# Editing a minibinder against a Nitrospira PBS-linker domain-containing protein

The starting design was a 71-residue helical minibinder that lay against its target, a PBS-linker domain-containing protein from Nitrospira, mainly through its second and third helices.

Target sequence: MLGISAPCFSEVEAAKEWAPQEVTAILAQSYGQLLMRPMGMEPSSLQKNEADQQRYMVQSGYALQLAKGEKSVKQIVEAIALSSEFNAKWITPHMGTAQTGSAPGVPPVAAPEKAIDSLYCALLGRRVDSVSLASARKDLVSSGFERVIRDVIDGKEYRDRFGDAKVPQVSSEKQAAVGCPQVAL

Starting binder: MTEKEKDELIQEIKKKKGSKASSADLTVVFILLHFLKDIPNVKKLYDKTAKELKKYLPDKIVDKYLKELTQ

Helix 2 ran from target E17 and P20, past L64, to Y56. The following loop met target Q47, and helix 3 touched target Q53, M57, L64 and K68. All structures and binding effects here were computed from predicted interfaces, not measured. Each round edited the template, the best binder so far.

## Round 1: V42N

Binder V42, in the loop, rested against target Q47. With V42N, the binder was predicted to grip the target worse. It had no reliable pose, perhaps because a polar amide replaced valine's nonpolar packing surface. The template stayed.

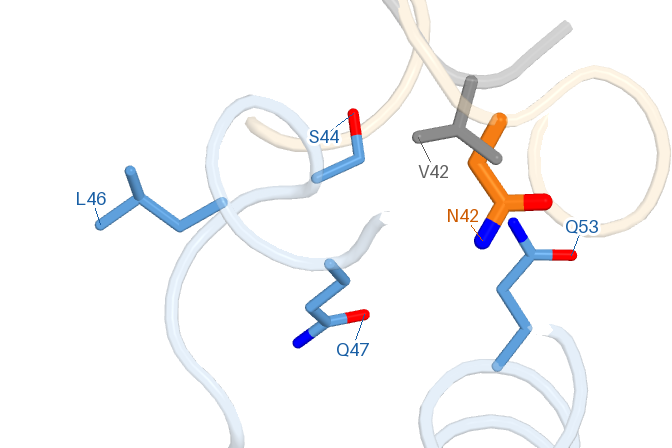
V42N near target L46, Q47 and Q53, with the old side chain gray, the new one orange and target residues blue. Throughout, dashed lines are the polar contacts of just the one model drawn; the description keeps to bonds found in a majority of the models.

## Round 2: V28F, V42F and L45Y

Binder V28 touched target K68, V42 touched target Q47, and L45 lay on target Q53 and M57. This variant was predicted to bind more weakly than the template and was dropped. Its placement was uncertain, and any of the new rings may have been too bulky.

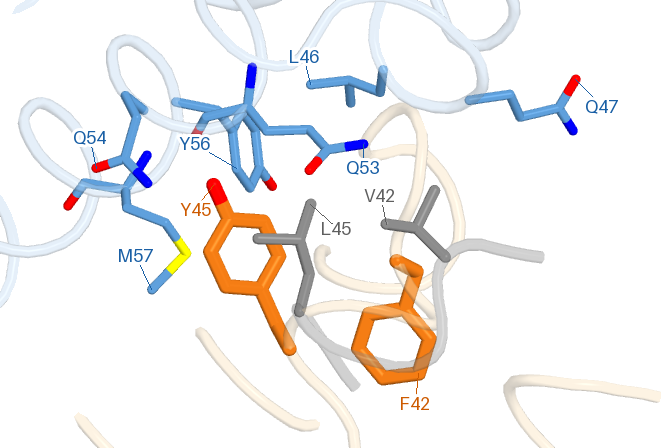
L45Y and V42F, overlaid on the template's pose, near target Q47, Q53 and M57.

## Round 3: A24P and V42T

Binder A24 sat against target E17, and V42 against target Q47. The pair seemed to hurt predicted binding and was discarded. No clear pose emerged. Proline can disturb a helix and threonine adds polarity, so either could have been responsible.

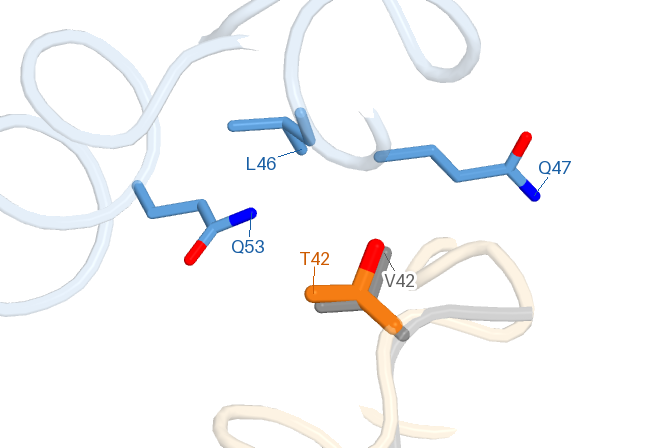
V42T near target L46, Q47 and Q53.

## Round 4: N41G

Binder N41, in the loop, only grazed target Q47. With N41G, predicted affinity rose, and this became the template. G41 still made little contact, but the backbone of binder P40 gained a hydrogen bond to target Q47. Glycine's conformational freedom may have let the loop settle.

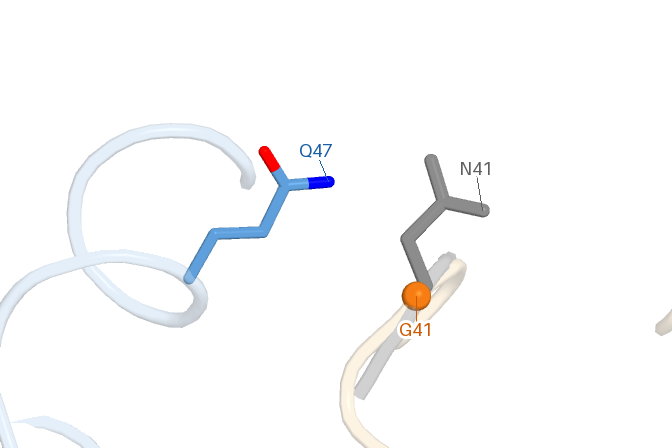
N41G beside target Q47.

## Round 5: L32Y

Binder L32, on helix 2, packed against target L64. With L32Y, the modelled grip was far worse, and the edit was not kept. The binder could not be placed reliably. The larger ring may have been hard to accommodate among this template's neighbouring side chains.

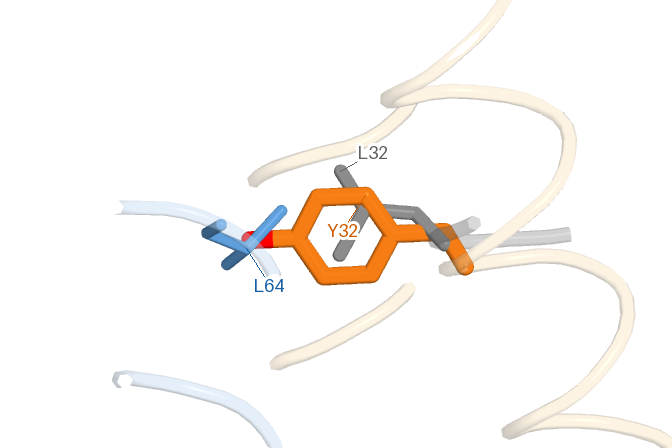
L32Y beside target L64.

## Round 6: V42N

Binder V42 now touched target L46 as well as Q47. On this template, V42N was predicted to bind far more weakly and was again rejected. The pose was again uncertain, consistent with a need for a compact nonpolar residue here.

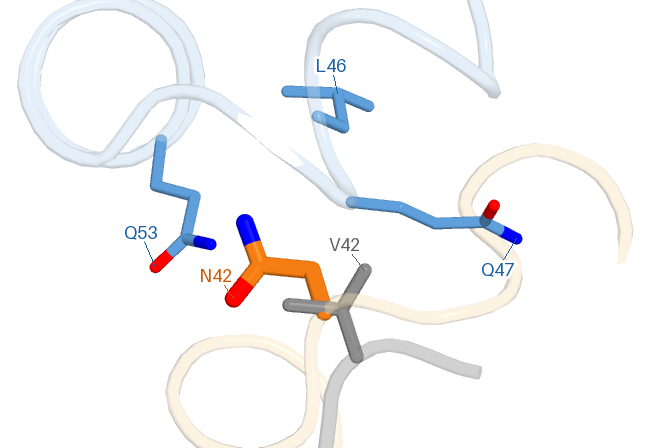
V42N, overlaid on the template's pose, near target L46, Q47 and Q53.

## Round 7: Y56S

The binder's own Y56, on helix 3, hydrogen-bonded to target K68. Y56S seemed to hurt predicted binding badly, so tyrosine stayed. No dependable pose remained. Serine was probably too short to reach the lysine, and the ring may also have supported the binder's fold.

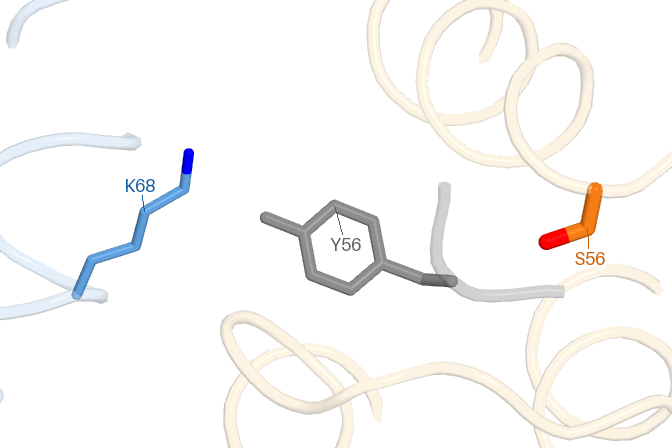
Binder Y56S, overlaid on the template's pose, near target K68.

## Round 8: F35Y and L45T

Binder F35 lay on target Y56 and S60, and L45 on target Q53 and M57. With these edits, predicted affinity fell steeply, and neither was kept. The docking was unresolved. An added hydroxyl at 35 or lost nonpolar reach at 45 could explain it.

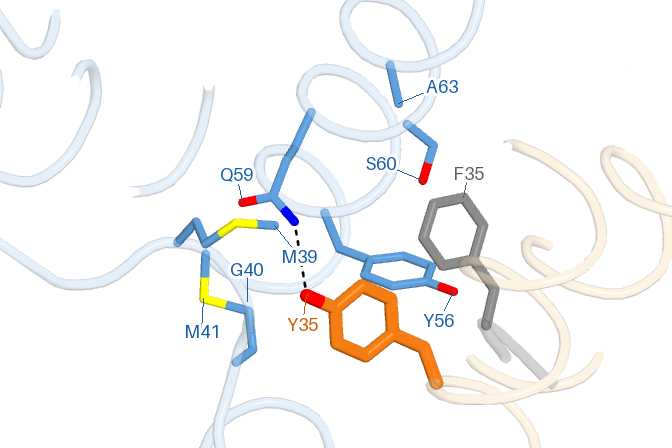
F35Y near target Y56, Q59, S60 and A63.

## Round 9: Q11K

Binder Q11, on helix 1, had no lasting contact with the target. With Q11K, the binder was predicted to grip better and became the template. K11 made no steady contact either, although the backbone of binder F35 gained a hydrogen bond to target Y56. The contacts did not explain how this distant edit acted.

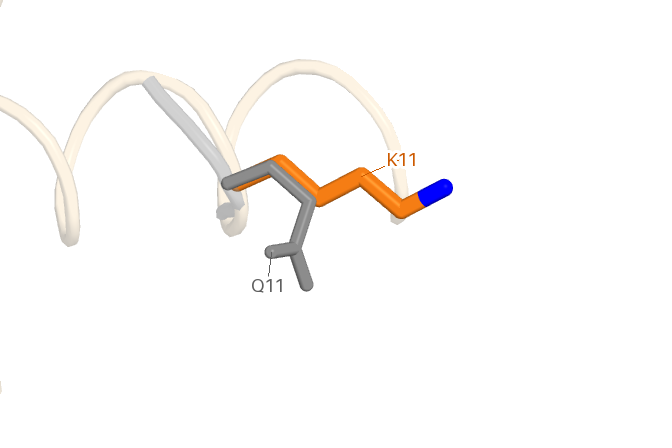
Q11K, with no target residue close enough to draw.

## Round 10: V28M, I31M and P40Q

Binder V28 touched target L64 and K68, and I31 touched target V23 and A63. Binder P40 rested on target P43, its backbone bonded to target Q47. The variant was predicted to bind far more weakly and was dropped. It lacked a settled pose; longer helix side chains or a looser loop may have spoiled the fit.

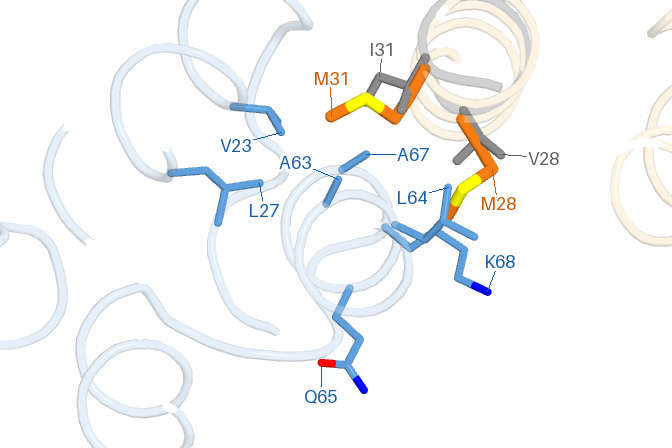
I31M and V28M, overlaid on the template's pose, near target V23, A63, L64 and K68.

## Round 11: V28N and K44E

Binder V28 packed against target L64 and K68, while K44, on helix 3, brushed target Q53. The pair seemed to hurt predicted binding greatly and was set aside. No trustworthy pose was found. Lost nonpolar packing at 28 was a plausible cause, but the charge reversal could not be excluded.

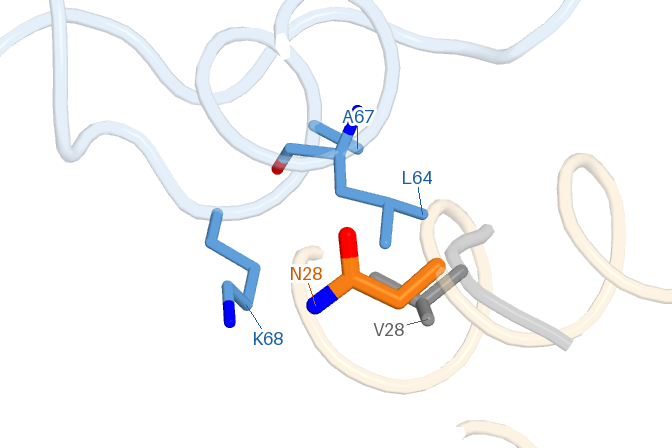
V28N, overlaid on the template's pose, near target L64, A67 and K68.

## Round 12: L32Y, H34Q and F35M

Binder L32 touched target L64, and H34 had no steady partner. Binder F35 lay on target Y56, S60 and A63, with a backbone hydrogen bond to that tyrosine. With these edits, predicted affinity rose sharply, giving a new template.

Y32 kept the contact with target L64, Q34 grazed target Y56, and M35 spread over target Y56, M57 and S60. Binder D38 gained a hydrogen bond to target Y56, while I31 lost target V23 and P40 lost target P43 and Q47. Flexible methionine may have followed the surface better and made room for Y32, which had fared poorly alone, but this round could not separate the edits.

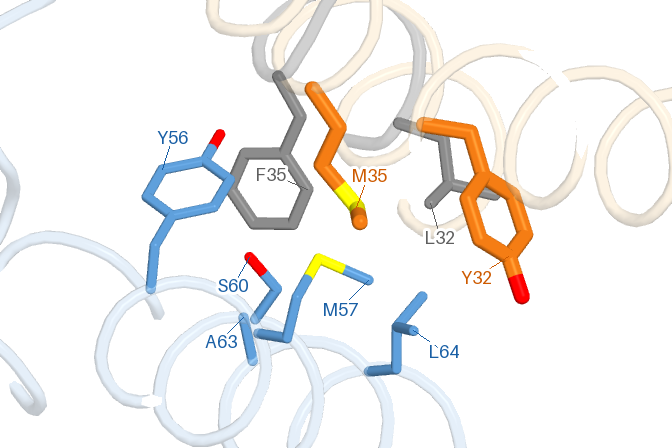
F35M and L32Y near target Y56, M57, S60 and L64.

## Round 13: Y32I, L45D and Y56V

Binder Y32 touched target L64, L45 touched target Q53 and M57, and binder Y56 now only skimmed target K68. With these edits, the predicted grip was far worse, and the template stayed. The pose was indeterminate. Placing a charge against methionine may have been costly, as may removing the rings.

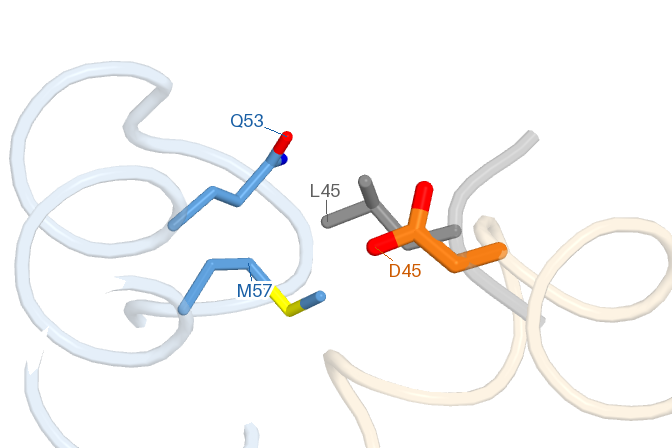
L45D, overlaid on the template's pose, near target Q53 and M57.

## Round 14: F30R and M35Q

Binder F30 rested on target P20, and M35 on target Y56, M57 and S60. This variant was predicted to bind far more weakly and was rejected. It had no convincing placement, possibly because both edits put polar groups where nonpolar side chains had packed.

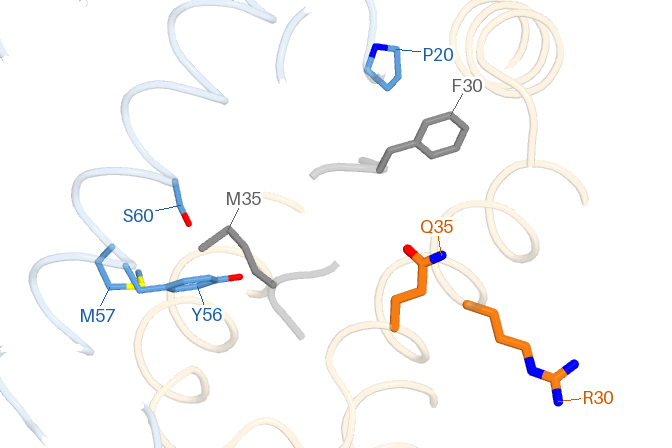
M35Q and F30R, overlaid on the template's pose, near target P20, Y56, M57 and S60.

## Round 15: S23G and P40K

Binder S23, on helix 2, was marginally in contact with target E17, and P40 no longer had a steady partner. The pair seemed to help predicted binding and entered the template.

Neither new residue added a contact. Instead, binder T27 packed against target W18 and hydrogen-bonded to its backbone, and V28 reached target A67. Binder A24 left target E17, and T27 left target A19. Either edit may have let helix 2 shift.

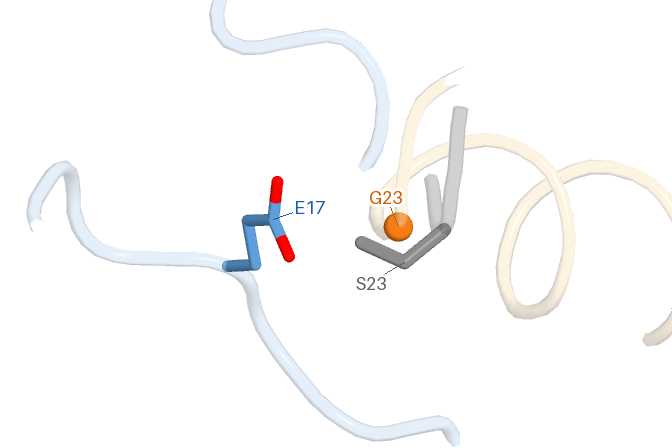
S23G beside target E17.

## Round 16: V28F, M35Y and D38R

Binder V28 touched target A67 and K68, and M35 covered target Y56, M57 and S60. Binder D38 packed against and hydrogen-bonded to target Y56. With these edits, predicted affinity fell a long way, and none was retained. The pose was unreliable; every replacement was larger, which suggested crowding.

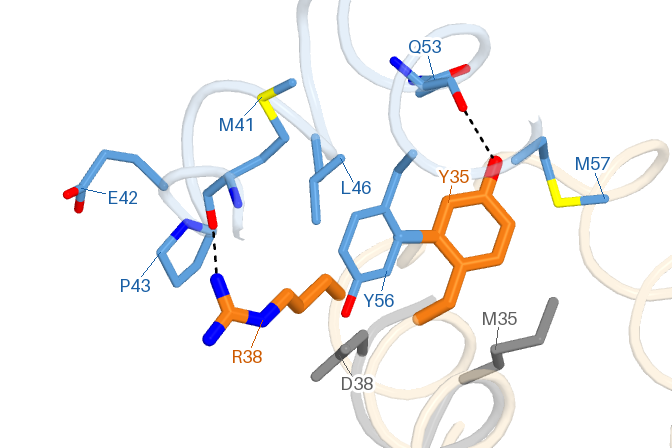
M35Y and D38R near target P43, L46, Y56 and M57.

## Round 17: D38V

Binder D38, on helix 2, met target Y56 through packing and a hydrogen bond. With D38V, the predicted grip was about the same, so the template stayed. V38 kept the packing without the bond. Binder A24 regained target E17 and V42 regained target L46, while T27 lost target W18 and V28 lost target A67. The hydrogen bond appeared dispensable, or these exchanges offset its loss.

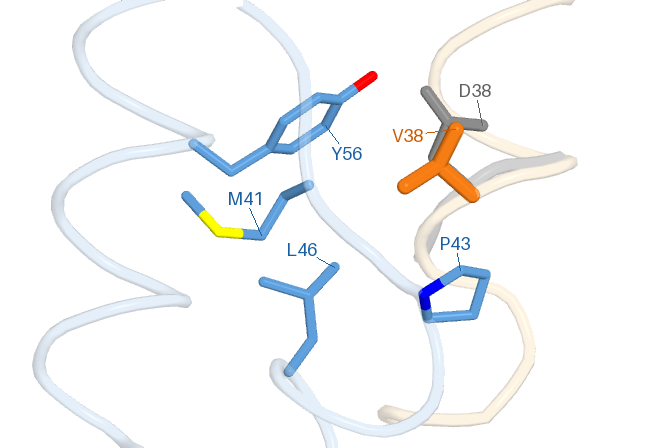
D38V near target P43, L46 and Y56.

## Round 18: M35F

Binder M35 lay across target Y56, M57 and S60. The M35F variant was predicted to bind far more weakly, so methionine stayed. F35 touched the same residues, but binder T27 lost target W18 and V28 lost target A67. Binder V28 gained target L64, and K44 formed a salt bridge with target E50. The rigid ring may have displaced helix 2, and this single reversal supported a role for methionine in round 12's gain.

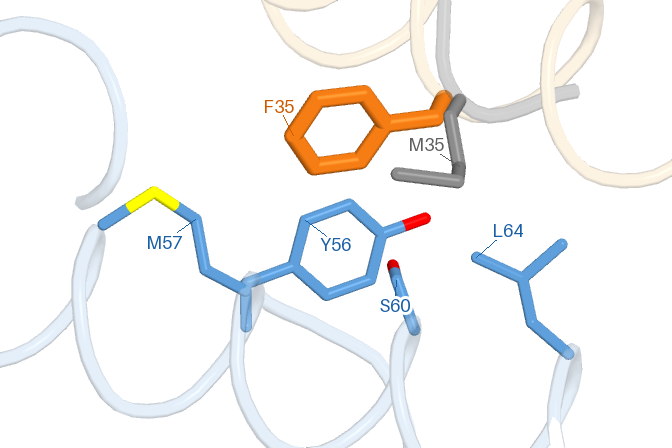
M35F near target Y56, M57, S60 and L64.

## The final design

The best design came from round 15 and carried Q11K, S23G, L32Y, H34Q, F35M, P40K and N41G. It was predicted to bind far better than the start, with a confidently modelled interface.

Final binder: MTEKEKDELIKEIKKKKGSKASGADLTVVFIYLQMLKDIKGVKKLYDKTAKELKKYLPDKIVDKYLKELTQ

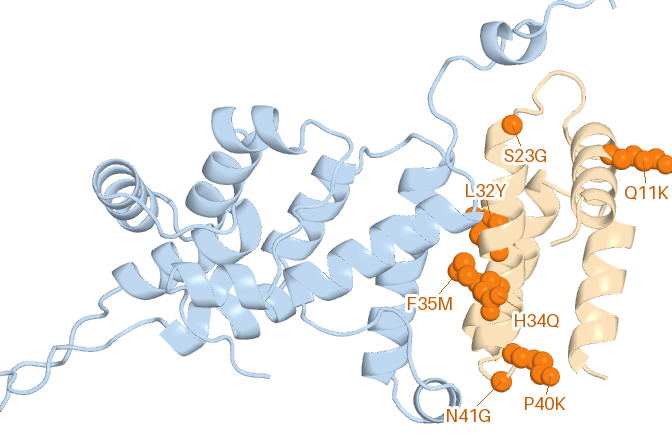
The final complex, with the target pale blue, the binder pale orange and side chains that differ from the start as orange spheres.

## What the target wants

The predictions favored a largely nonpolar face on binder helix 2. Flexible M35, against target Y56, M57 and S60, clearly outperformed phenylalanine in the final background. Binder V28 lay on target A67 and K68, F30 on target P20, I31 on target A63 and L64, and I39 on target Y56. Beyond that helix, the favored residues were compact V42 against target Q47 and Q53, and aliphatic L45 against target Q53 and M57.

Polar contacts complemented this packing. Binder T27 hydrogen-bonded to the backbone of target W18. Binder Y32 packed on target L64 and bonded to target K68, but was favored only when introduced with Q34 and M35. Position 38 accepted aspartate or valine, and glycine was favored at 41.

The predictions argued against asparagine at binder position 42, serine at 56 and a return to phenylalanine at 35. Bulkier or more polar residues at 28 and 45, and arginine at 30, also looked worth avoiding, although they were tried only alongside other edits.